The starting design was an antibody Fv set against a helicase-associated domain-containing protein from Bacteroidota. Its heavy chain lay across a helical patch and the loop that follows, while its light chain met the target's tail.

Target sequence: MTQYKIDKLELLGIDWSIYVRPGWEKQYEELVRFKKKNGHCRVPQKFKENKSLANWVSIQRRDKYKLSEEQIEKLNAVGFIWKVLKR

Starting design: VH: EVQLLESGGGVVQPGGSLRLSCAASGFTSRFYEMNWVRQAPGRGLEWVSAILMNPTQTYYADSVKGRFTISRDNSKNTLYLQMNSLRAEDTAVYYCAKNDYDEDSSSSGDAMIYWGQGTLVTVSS VL: DIVMTQSPLSLPVTPGEPASISCRSSQSLLDDDGKIYLDWYLQKPGQSPQLLIYLASNRASGVPDRFSGSGSGTDFTLKISRVEAEDVGVYYCMQSLYAPLTFGQGTRLEIK

Predicted structure:
């Protein structure tokens, strides 16, 4: 991308962070931070402090068959919970 | 084609041990929840144990806790049930089952759609 | 443990007639995600169990549309609109919301 195109978009006041959706890796980093703070990966389904993380966790469980082997291994390494059974 | 084949059943005395195997083919078992379900002769179905995509996430029926251990060897694509301190009431056909995932309804893929043919465990004195 | 209670336990049916099987759970199977964790299985004579219905009302792949599941919270019904000879076997409901997972006692469907 040339400097001219960059300057034109900034002149229009476009916030690039709004148009860059968090990738899988960015949400994984949020999960790691949650784990470090809380000692576990049990993100509440209605987690007001980070609704994006709660939604992402639900999507990983829903769409688990679409995950790559590397993604599954990374989720396992942090202790990601694949099913929440009640007691 | 998804196939599950149980083996390792046999006759054992009370207090004895057996290890059941479930050889999986047609899918990579480490990416799925796997279950053991048993059926005593002439009786209904009883869920025994489950192992999730993270193998440290395991569940057991109260009747087998502390005696049975579910595990998986990813290099052999094989599910195991180590059964210790066996009792007469453990006599059953043991099935392994794969949780279904339905790509059109992926969040509903907790049901057990693929089942093996079962292996008979007889605990007799 | 969640108790799953089926009725009737024995169900003789004339071919071509409807059949209905009831299943009741000791606690609600509706989770916060809006899903009802109740499945139905059929075990035909000499065979392994096969899935019929998942999440209370969804037919598994290959299951004829004469099978339907319904229910809410704690009360569930499996219906067969016209029983055929191949429907003979034992029907089980199962809950998968609570550990341990639990089955009903089974309903034996037979042709009169």
């Amino acid at each position: 991308m040339t400097q001219y195109k960059i300057d034109k978009l900034e002149l229009l006041g476009i916030d690039w962070s709004i148009y860059v959706r968090p990738g899988w890796e960015k949400q994984y980093e949020e999960l790691v931070r949650f784990k470090k703070k809380n000692g576990h990966c049990r993100v509440p389904q209605k987690f007001k402090e980070n609704k994006s993380l709660a939604n992402w966790v639900s999507i990983q469980r829903r769409d688990k068959y679409k995950l790559s082997e590397e993604q599954i291994e990374k989720l396992n390494a942090v202790g990601f919970i694949w099913k929440v059974l009640k007691r | 084609e998804v196939q599950l084949l149980e083996s390792g059943g046999g006759v054992v005395q009370p207090g004895g041990s057996l290890r059941l195997s479930c050889a999986a083919s047609g899918f990579t078992s480490r990416f799925y929840e796997m279950n053991w379900v048993r059926q005593a002769p002439g009786r209904g179905l009883e869920w025994v144990s489950a192992i999730l995509m993270n193998p440290t996430q395991t569940y057991y029926a109260d009747s087998v806790k502390g005696r049975f251990t579910i595990s998986r060897d990813n290099s052999k694509n094989t599910l195991y049930l180590q059964m210790n301190s066996l009792r007469a009431e453990d006599t059953a056909v043991y099935y392994c089952a794969k949780n279904d995932y339905d790509e059109d309804s992926s969040s509903s893929g907790d049901a057990m759609i693929y089942w093996g043919q079962g292996t008979l465990v007889t605990v007799s004195s | 443990d969640i108790v799953m209670t089926q009725s009737p336990l024995s169900l003789p049916v004339t071919p071509g007639e409807p059949a209905s099987i009831s299943c009741r759970s000791s606690q609600s199977l509706l989770d916060d995600d809006g899903k009802i964790y109740l499945d139905w299985y059929l075990q035909k004579p000499g065979q392994s169990p096969q899935l019929l219905i998942y999440l209370a009302s969804n037919r598994a792949s290959g299951v004829p549309d004469r099978f339907s599941g319904s229910g809410s919270g704690t009360d569930f019904t499996l219906k067969i609109s016209r029983v055929e000879a191949e429907d003979v076997g034992v029907y089980y409901c199962m809950q998968s919301l609570y550990a341990p997972l639990t089955f009903g006692q089974g309903t034996r469907l037979e042709i009169k």

Numbering runs sequentially along each chain. Every structure and binding verdict here came from a computed prediction of the interface, with nothing measured.

In CDR-H1, heavy R30 formed salt bridges with the target's E69 and E73, and heavy E33 paired with its K83. In CDR-H2, heavy M53 nestled among target K64, I72 and W82, while heavy Q57 hydrogen-bonded to the loop's backbone. The light chain gathered around target K86. Each new design was built on the best one so far, the template.

The first design combined heavy F31H, Y59G, D104S and D110E. F31 had rested on target E69 and I72, Y59 had held the K83 backbone and L85, D104 had no lasting contact, and D110 had paired with K83. Basically, these changes pushed predicted binding upward, and all were kept. The pose shifted: H31 hydrogen-bonded to target E69, E110 paired with K64, G59 and S104 sat free, and the light chain lost its backbone bonds to K86. The new polar pairings plausibly helped, though no single change can take the credit.

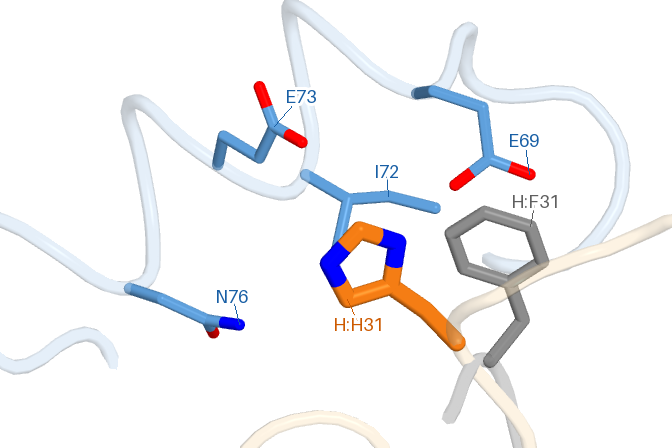
Heavy F31H beside target E69, I72, E73 and N76, with the old side chain gray, the new one orange and target residues blue. Throughout, dashed lines are the polar contacts of just the one model drawn; the text goes by what most predictions agree on, which may be fewer bonds.

Next came heavy L52D and light L97G. L52 had leaned on target W82 and K83, while L97 only brushed K83 and V84. Compared with the template, this design showed a large loss of predicted affinity. It had no reliable pose, perhaps because aspartate is a poor substitute for leucine against a tryptophan ring, or because glycine loosened CDR-L3.

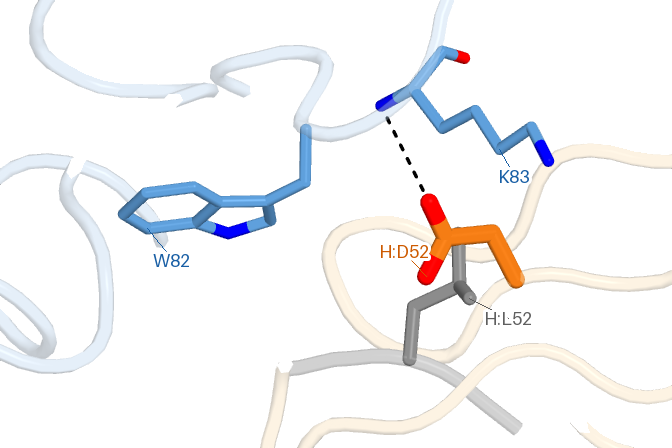
Heavy L52D with target W82 and K83.

Heavy R30S replaced the arginine that paired with target E73 and bonded through its backbone to E69. Under this change, the modelled interaction was strongly disfavoured. No dependable pose emerged, which suggests that this acidic stretch of helix needs a long, positive partner.

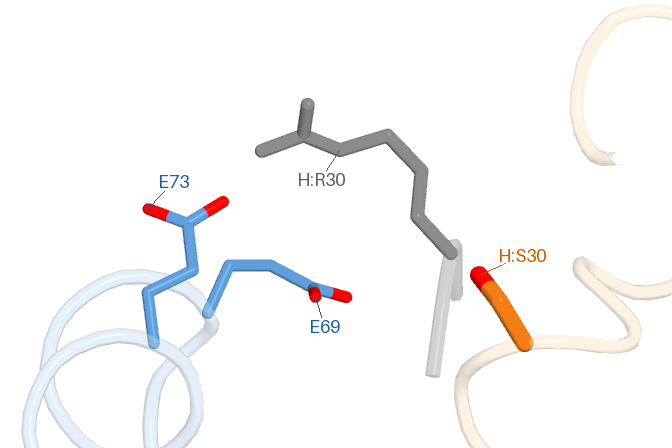
Heavy R30S laid onto the earlier pose, near target E69 and E73.

Another design joined heavy R30M, D102L and S105Y with light Y98H. R30 had gripped target E69 and E73, D102 and S105 had grazed Y65 and K66 respectively, and Y98 had lain against K86. The predicted affinity marked a decline from the template. L102 settled on target Y65, but M30 merely skimmed E69, and Y105 and H98 found no partner. Methionine has length without charge, so the missing salt bridge is a likely contributor.

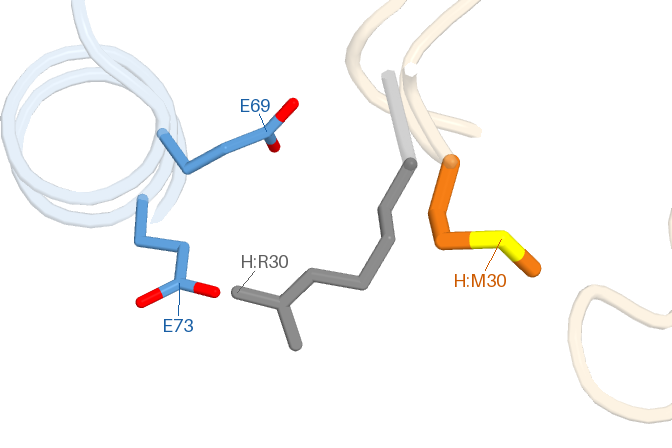
Heavy R30M with target E69 and E73.

Heavy Q57W swapped out the glutamine that hydrogen-bonded to the backbone of target F80 and W82. Versus the template, predicted binding was much weaker. The complex had no convincing arrangement. An amide can both donate and accept hydrogen bonds along an exposed backbone, which a bulky indole probably could not reproduce.

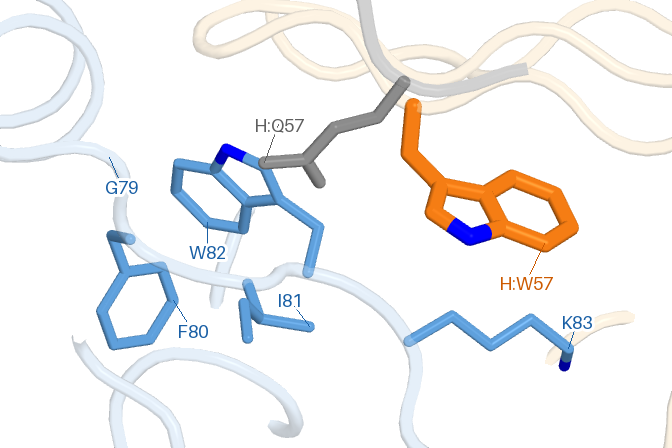
Heavy Q57W laid onto the earlier pose, beside target G79, F80, I81, W82 and K83.

Heavy S106G altered a CDR-H3 residue with no lasting hold on the target. Against the template, it was predicted to make a better binder, and it was carried forward. Glycine made no contact either, so the contacts don't explain the gain; extra loop flexibility is one possibility.

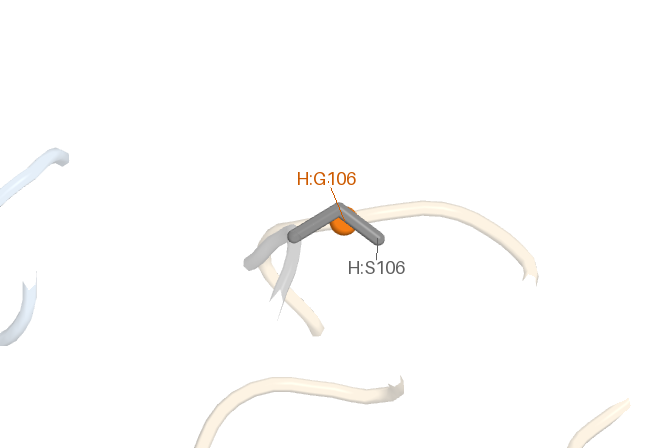
Heavy S106G, with no target residue near enough to draw.

Heavy H31F and E110D then restored the starting residues at those positions. H31 had bonded to target E69 and pressed against I72 and E73, while E110 had paired with K64. In short, the pair drove predicted binding sharply downward. No pose was trustworthy. Phenylalanine cannot supply histidine's hydrogen bond and aspartate has less reach, either of which might matter once the binder had shifted.

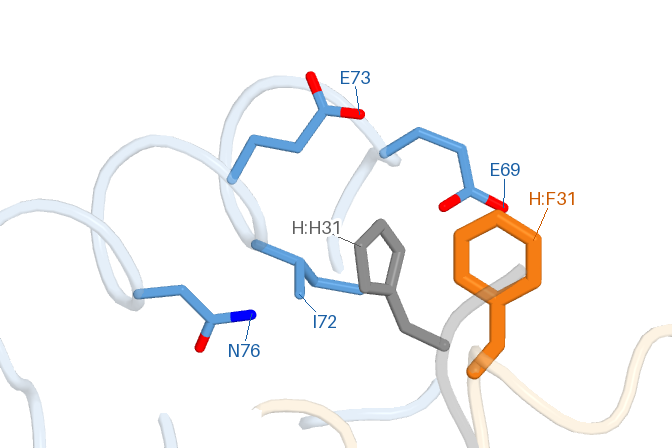
Heavy H31F laid onto the earlier pose, near target E69, I72, E73 and N76.

The following design carried heavy S107Y and light L101Y. S107 had grazed target R62, and L101 had no steady partner. Relative to the template, it gained predicted affinity, and both changes stayed. Light Y101 lay against target K83, while heavy Y107 had no stable contact in this model. Elsewhere, heavy N99 met target Y65, light D33 met R62, and light Y98 left K86. An aromatic ring suits a lysine's long hydrocarbon stem, which may explain part of the gain.

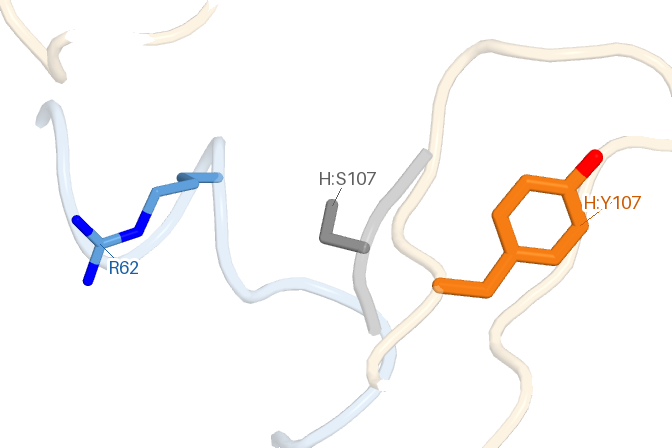
Heavy S107Y with target R62.

Heavy M53I came with heavy N99F. M53 had touched target K64, Y65, I72 and W82, with a backbone bond to N76, and N99 had hydrogen-bonded to Y65. With these changes, the computed interaction was heavily disfavoured. I53 kept only K64 and W82, and F99 lost Y65 and scarcely reached K83. The shorter, branched isoleucine seemed to underfill the pocket, although the lost asparagine bonds could matter too.

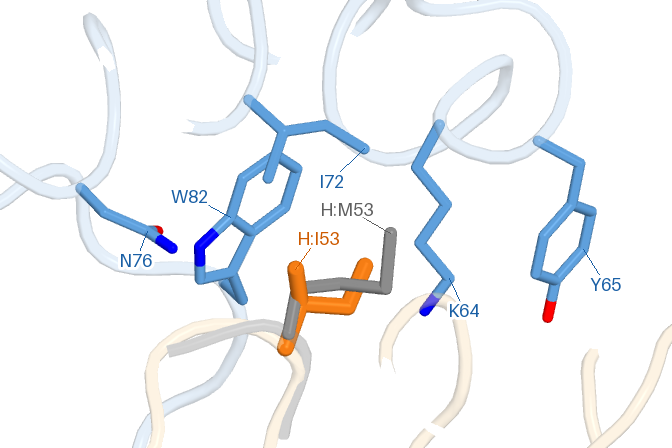
Heavy M53I among target K64, Y65, I72, N76 and W82.

Heavy E33F and E110S replaced acidic residues. Both had formed salt bridges with target K64; E33 also had a backbone bond with Y65, and E110 paired with K83. The affinity prediction was a steep decline from the template. No credible pose remained, probably because the target's lysines had lost their countercharges.

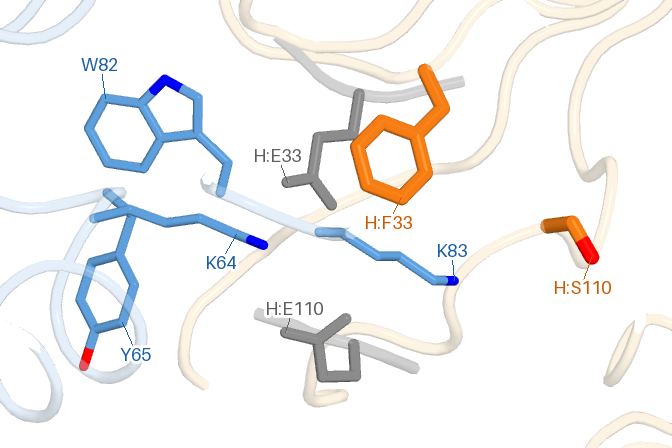
Heavy E33F and E110S with target K64, Y65, W82 and K83.

Heavy M53F was paired with light D33N. M53 had occupied the pocket lined by target K64, Y65, I72 and W82, and D33 had rested on R62. Next to the template, modelled binding was stronger, so both were adopted. F53 kept methionine's partners, including the backbone bond to N76, and N33 stayed on R62. Light D32 settled against target Q45, while heavy E110 traded its K83 salt bridge for simple contact. A flat, rigid ring may fill this aromatic pocket better, but it was never tested alone.

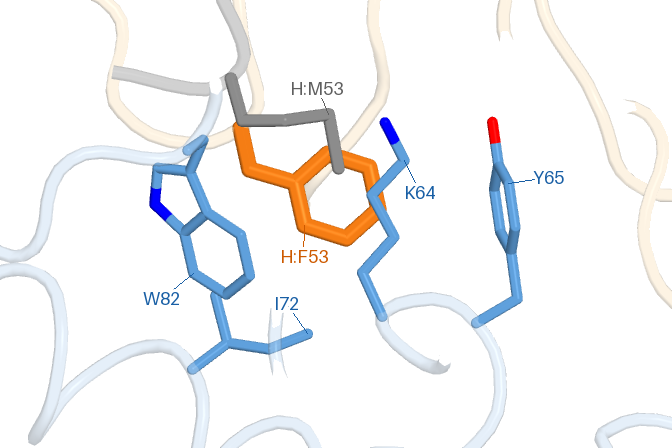
Heavy M53F among target K64, Y65, I72 and W82.

Heavy S29F changed a serine that only skimmed target E69. Against the template, it was predicted to leave a far poorer binder. The pose became uncertain. Such a light contact explains little, but added bulk might disturb the neighbouring heavy R30 and H31.

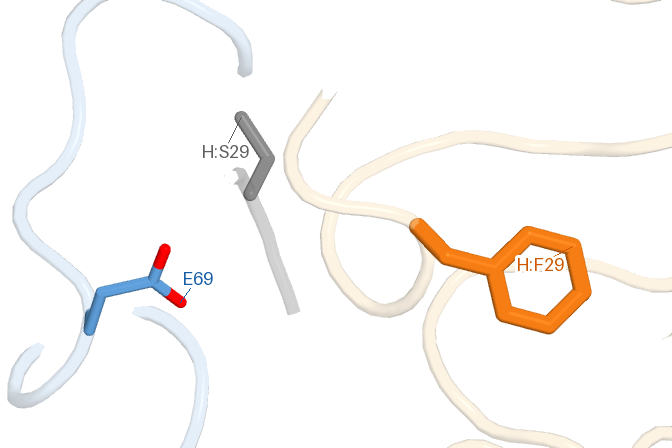
Heavy S29F laid onto the earlier pose, near target E69.

Heavy N54P and T58Q both fell in CDR-H2, where N54 had leaned on target N76 and T58 had brushed L85. Essentially, they sent predicted binding a long way down. No well-defined pose survived. Proline restricts the backbone and may have bent the loop carrying heavy F53 and Q57, though T58Q cannot be cleared.

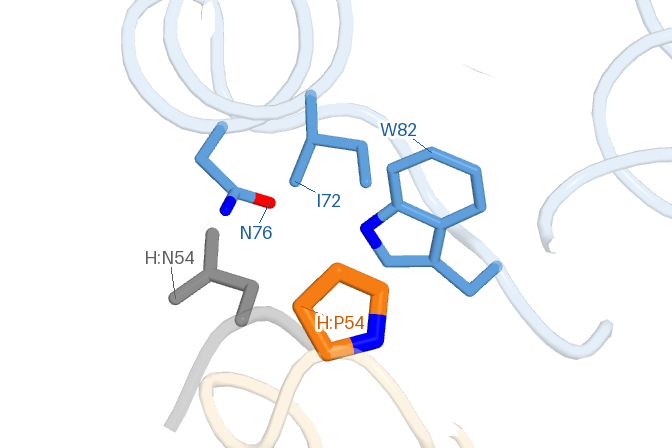
Heavy N54P with target I72, N76 and W82.

Heavy E33D shortened the glutamate that lay against target K64 and formed a salt bridge with it. In comparison with the template, the design lost a great deal of predicted affinity. It had no reliable pose despite keeping the charge, which implies that reach matters here too.

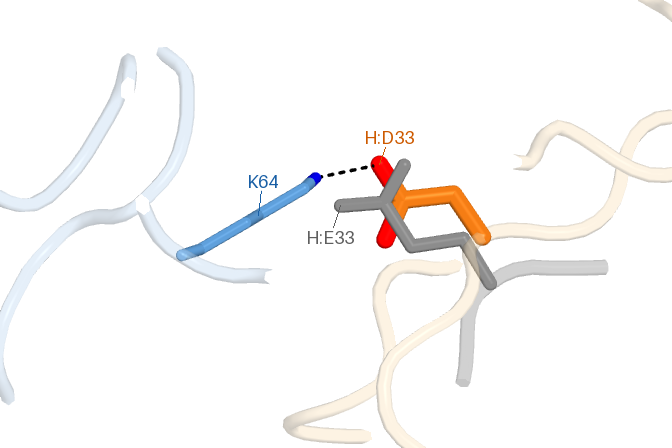
Heavy E33D with target K64.

A broader design brought together heavy R30E, L52F and D100G with light Y101L. R30 had held target E69 and E73, L52 had covered W82, K83 and L85, D100 had grazed Y65, and light Y101 had rested on K83. Under this combination, the predicted interaction was severely disfavoured. No dependable pose was found. Repulsion between heavy E30 and the target's glutamates is a natural suspect, but the changes cannot be separated.

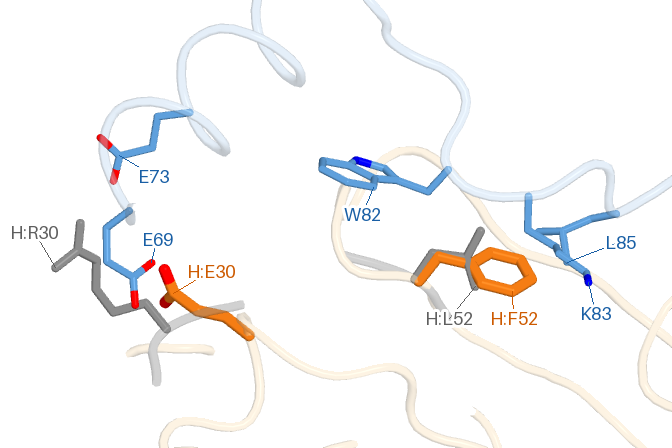
Heavy L52F and R30E laid onto the earlier pose, with target E69, E73, W82, K83 and L85.

Heavy S29M accompanied light Y101F. The serine had brushed target E69, and the tyrosine had lain along K83. The computed affinity fell well below the template's. F101 kept K83 and added L85, but M29 touched nothing steadily, and heavy R30 and H31 lost their hydrogen bonds to E69, although R30 gained a salt bridge there. As with S29F, a larger residue may have unsettled CDR-H1; the missing tyrosine hydroxyl could also count.

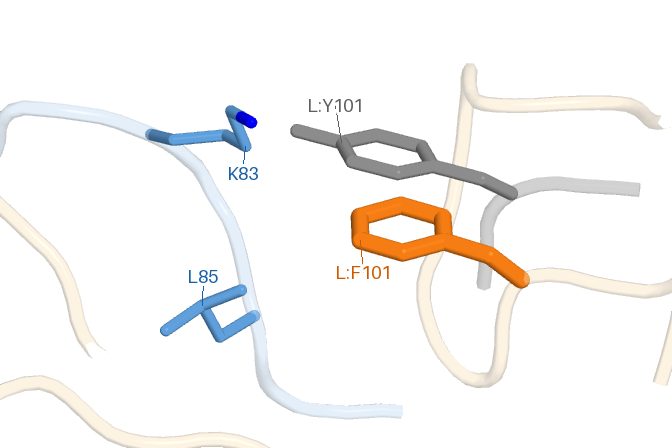
Light Y101F with target K83 and L85.

Heavy T58L was tried with heavy Y107A. T58 had skimmed target L85, and Y107 by now rested on R62. Set against the template, predicted binding was far weaker. L58 still only brushed L85, A107 made no contact, and heavy L52 came away from target W82 and K83. Losing a ring against arginine, or disturbing CDR-H2, could each account for it.

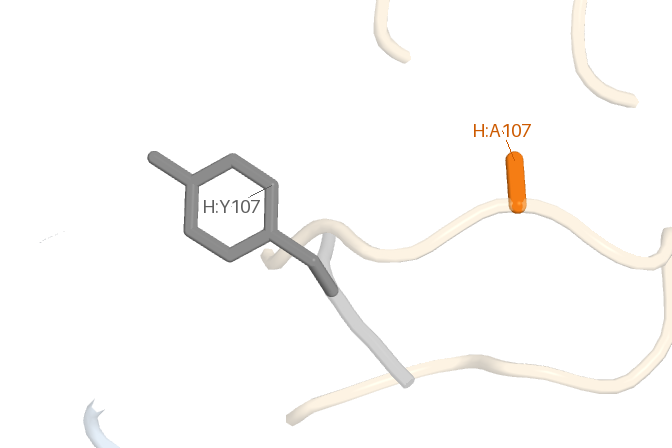
Heavy Y107A, with the old binder laid onto the new pose and no target residue close enough to draw.

Light N33S trimmed the asparagine lying against target R62. It was predicted to leave binding about unchanged, and the template was retained. S33 lost that contact, and light D32 lost its hydrogen bond to target Q45, suggesting that this edge of the interface contributes little.

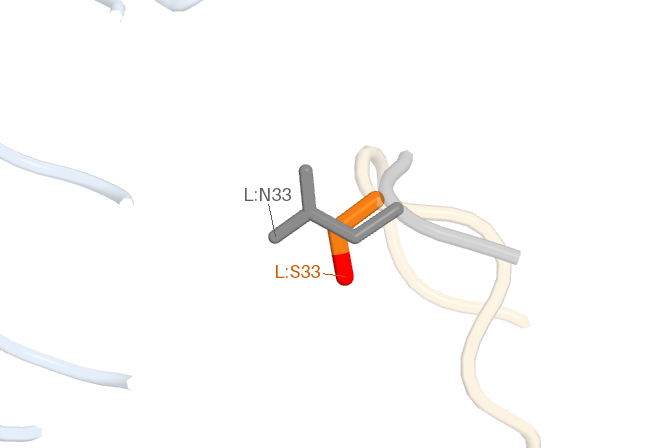
Light N33S, with the old binder laid onto the new pose and no target residue within drawing range.

The best design overall carried heavy F31H, M53F, Y59G, D104S, S106G, S107Y and D110E, plus light D33N and L101Y. Its interface was modelled with confidence, and it was predicted to bind far better than the start.

Final design: VH: EVQLLESGGGVVQPGGSLRLSCAASGFTSRHYEMNWVRQAPGRGLEWVSAILFNPTQTGYADSVKGRFTISRDNSKNTLYLQMNSLRAEDTAVYYCAKNDYDESSGYSGEAMIYWGQGTLVTVSS VL: DIVMTQSPLSLPVTPGEPASISCRSSQSLLDDNGKIYLDWYLQKPGQSPQLLIYLASNRASGVPDRFSGSGSGTDFTLKISRVEAEDVGVYYCMQSLYAPYTFGQGTRLEIK

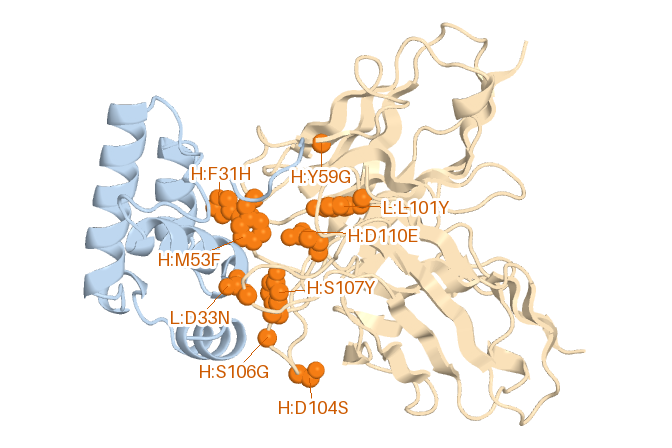
The final complex, with the target pale blue, the binder pale orange and side chains that differ from the start shown as orange spheres.

For this target, the predictions favor matching charges around a hydrophobic centre. Target E69 and E73 are best met by arginine at heavy 30, with a hydrogen-bonding histidine at heavy 31. Target K64 favors long acidic side chains at heavy 33 and 110. The pocket formed by target K64, Y65, I72 and W82 suits phenylalanine at heavy 53, flanked by leucine at 52, while glutamine at heavy 57 secures the target loop's backbone. Tyrosines at light 101 and heavy 107 appear useful against target K83 and R62, and glycine is favored at heavy 106.

The predictions argue against removing or reversing the charge at heavy 30, shortening the acid at heavy 33, and adding bulk at heavy 29 or 57. Proline at heavy 54 and isoleucine at heavy 53 also look risky, although each was seen only alongside another change.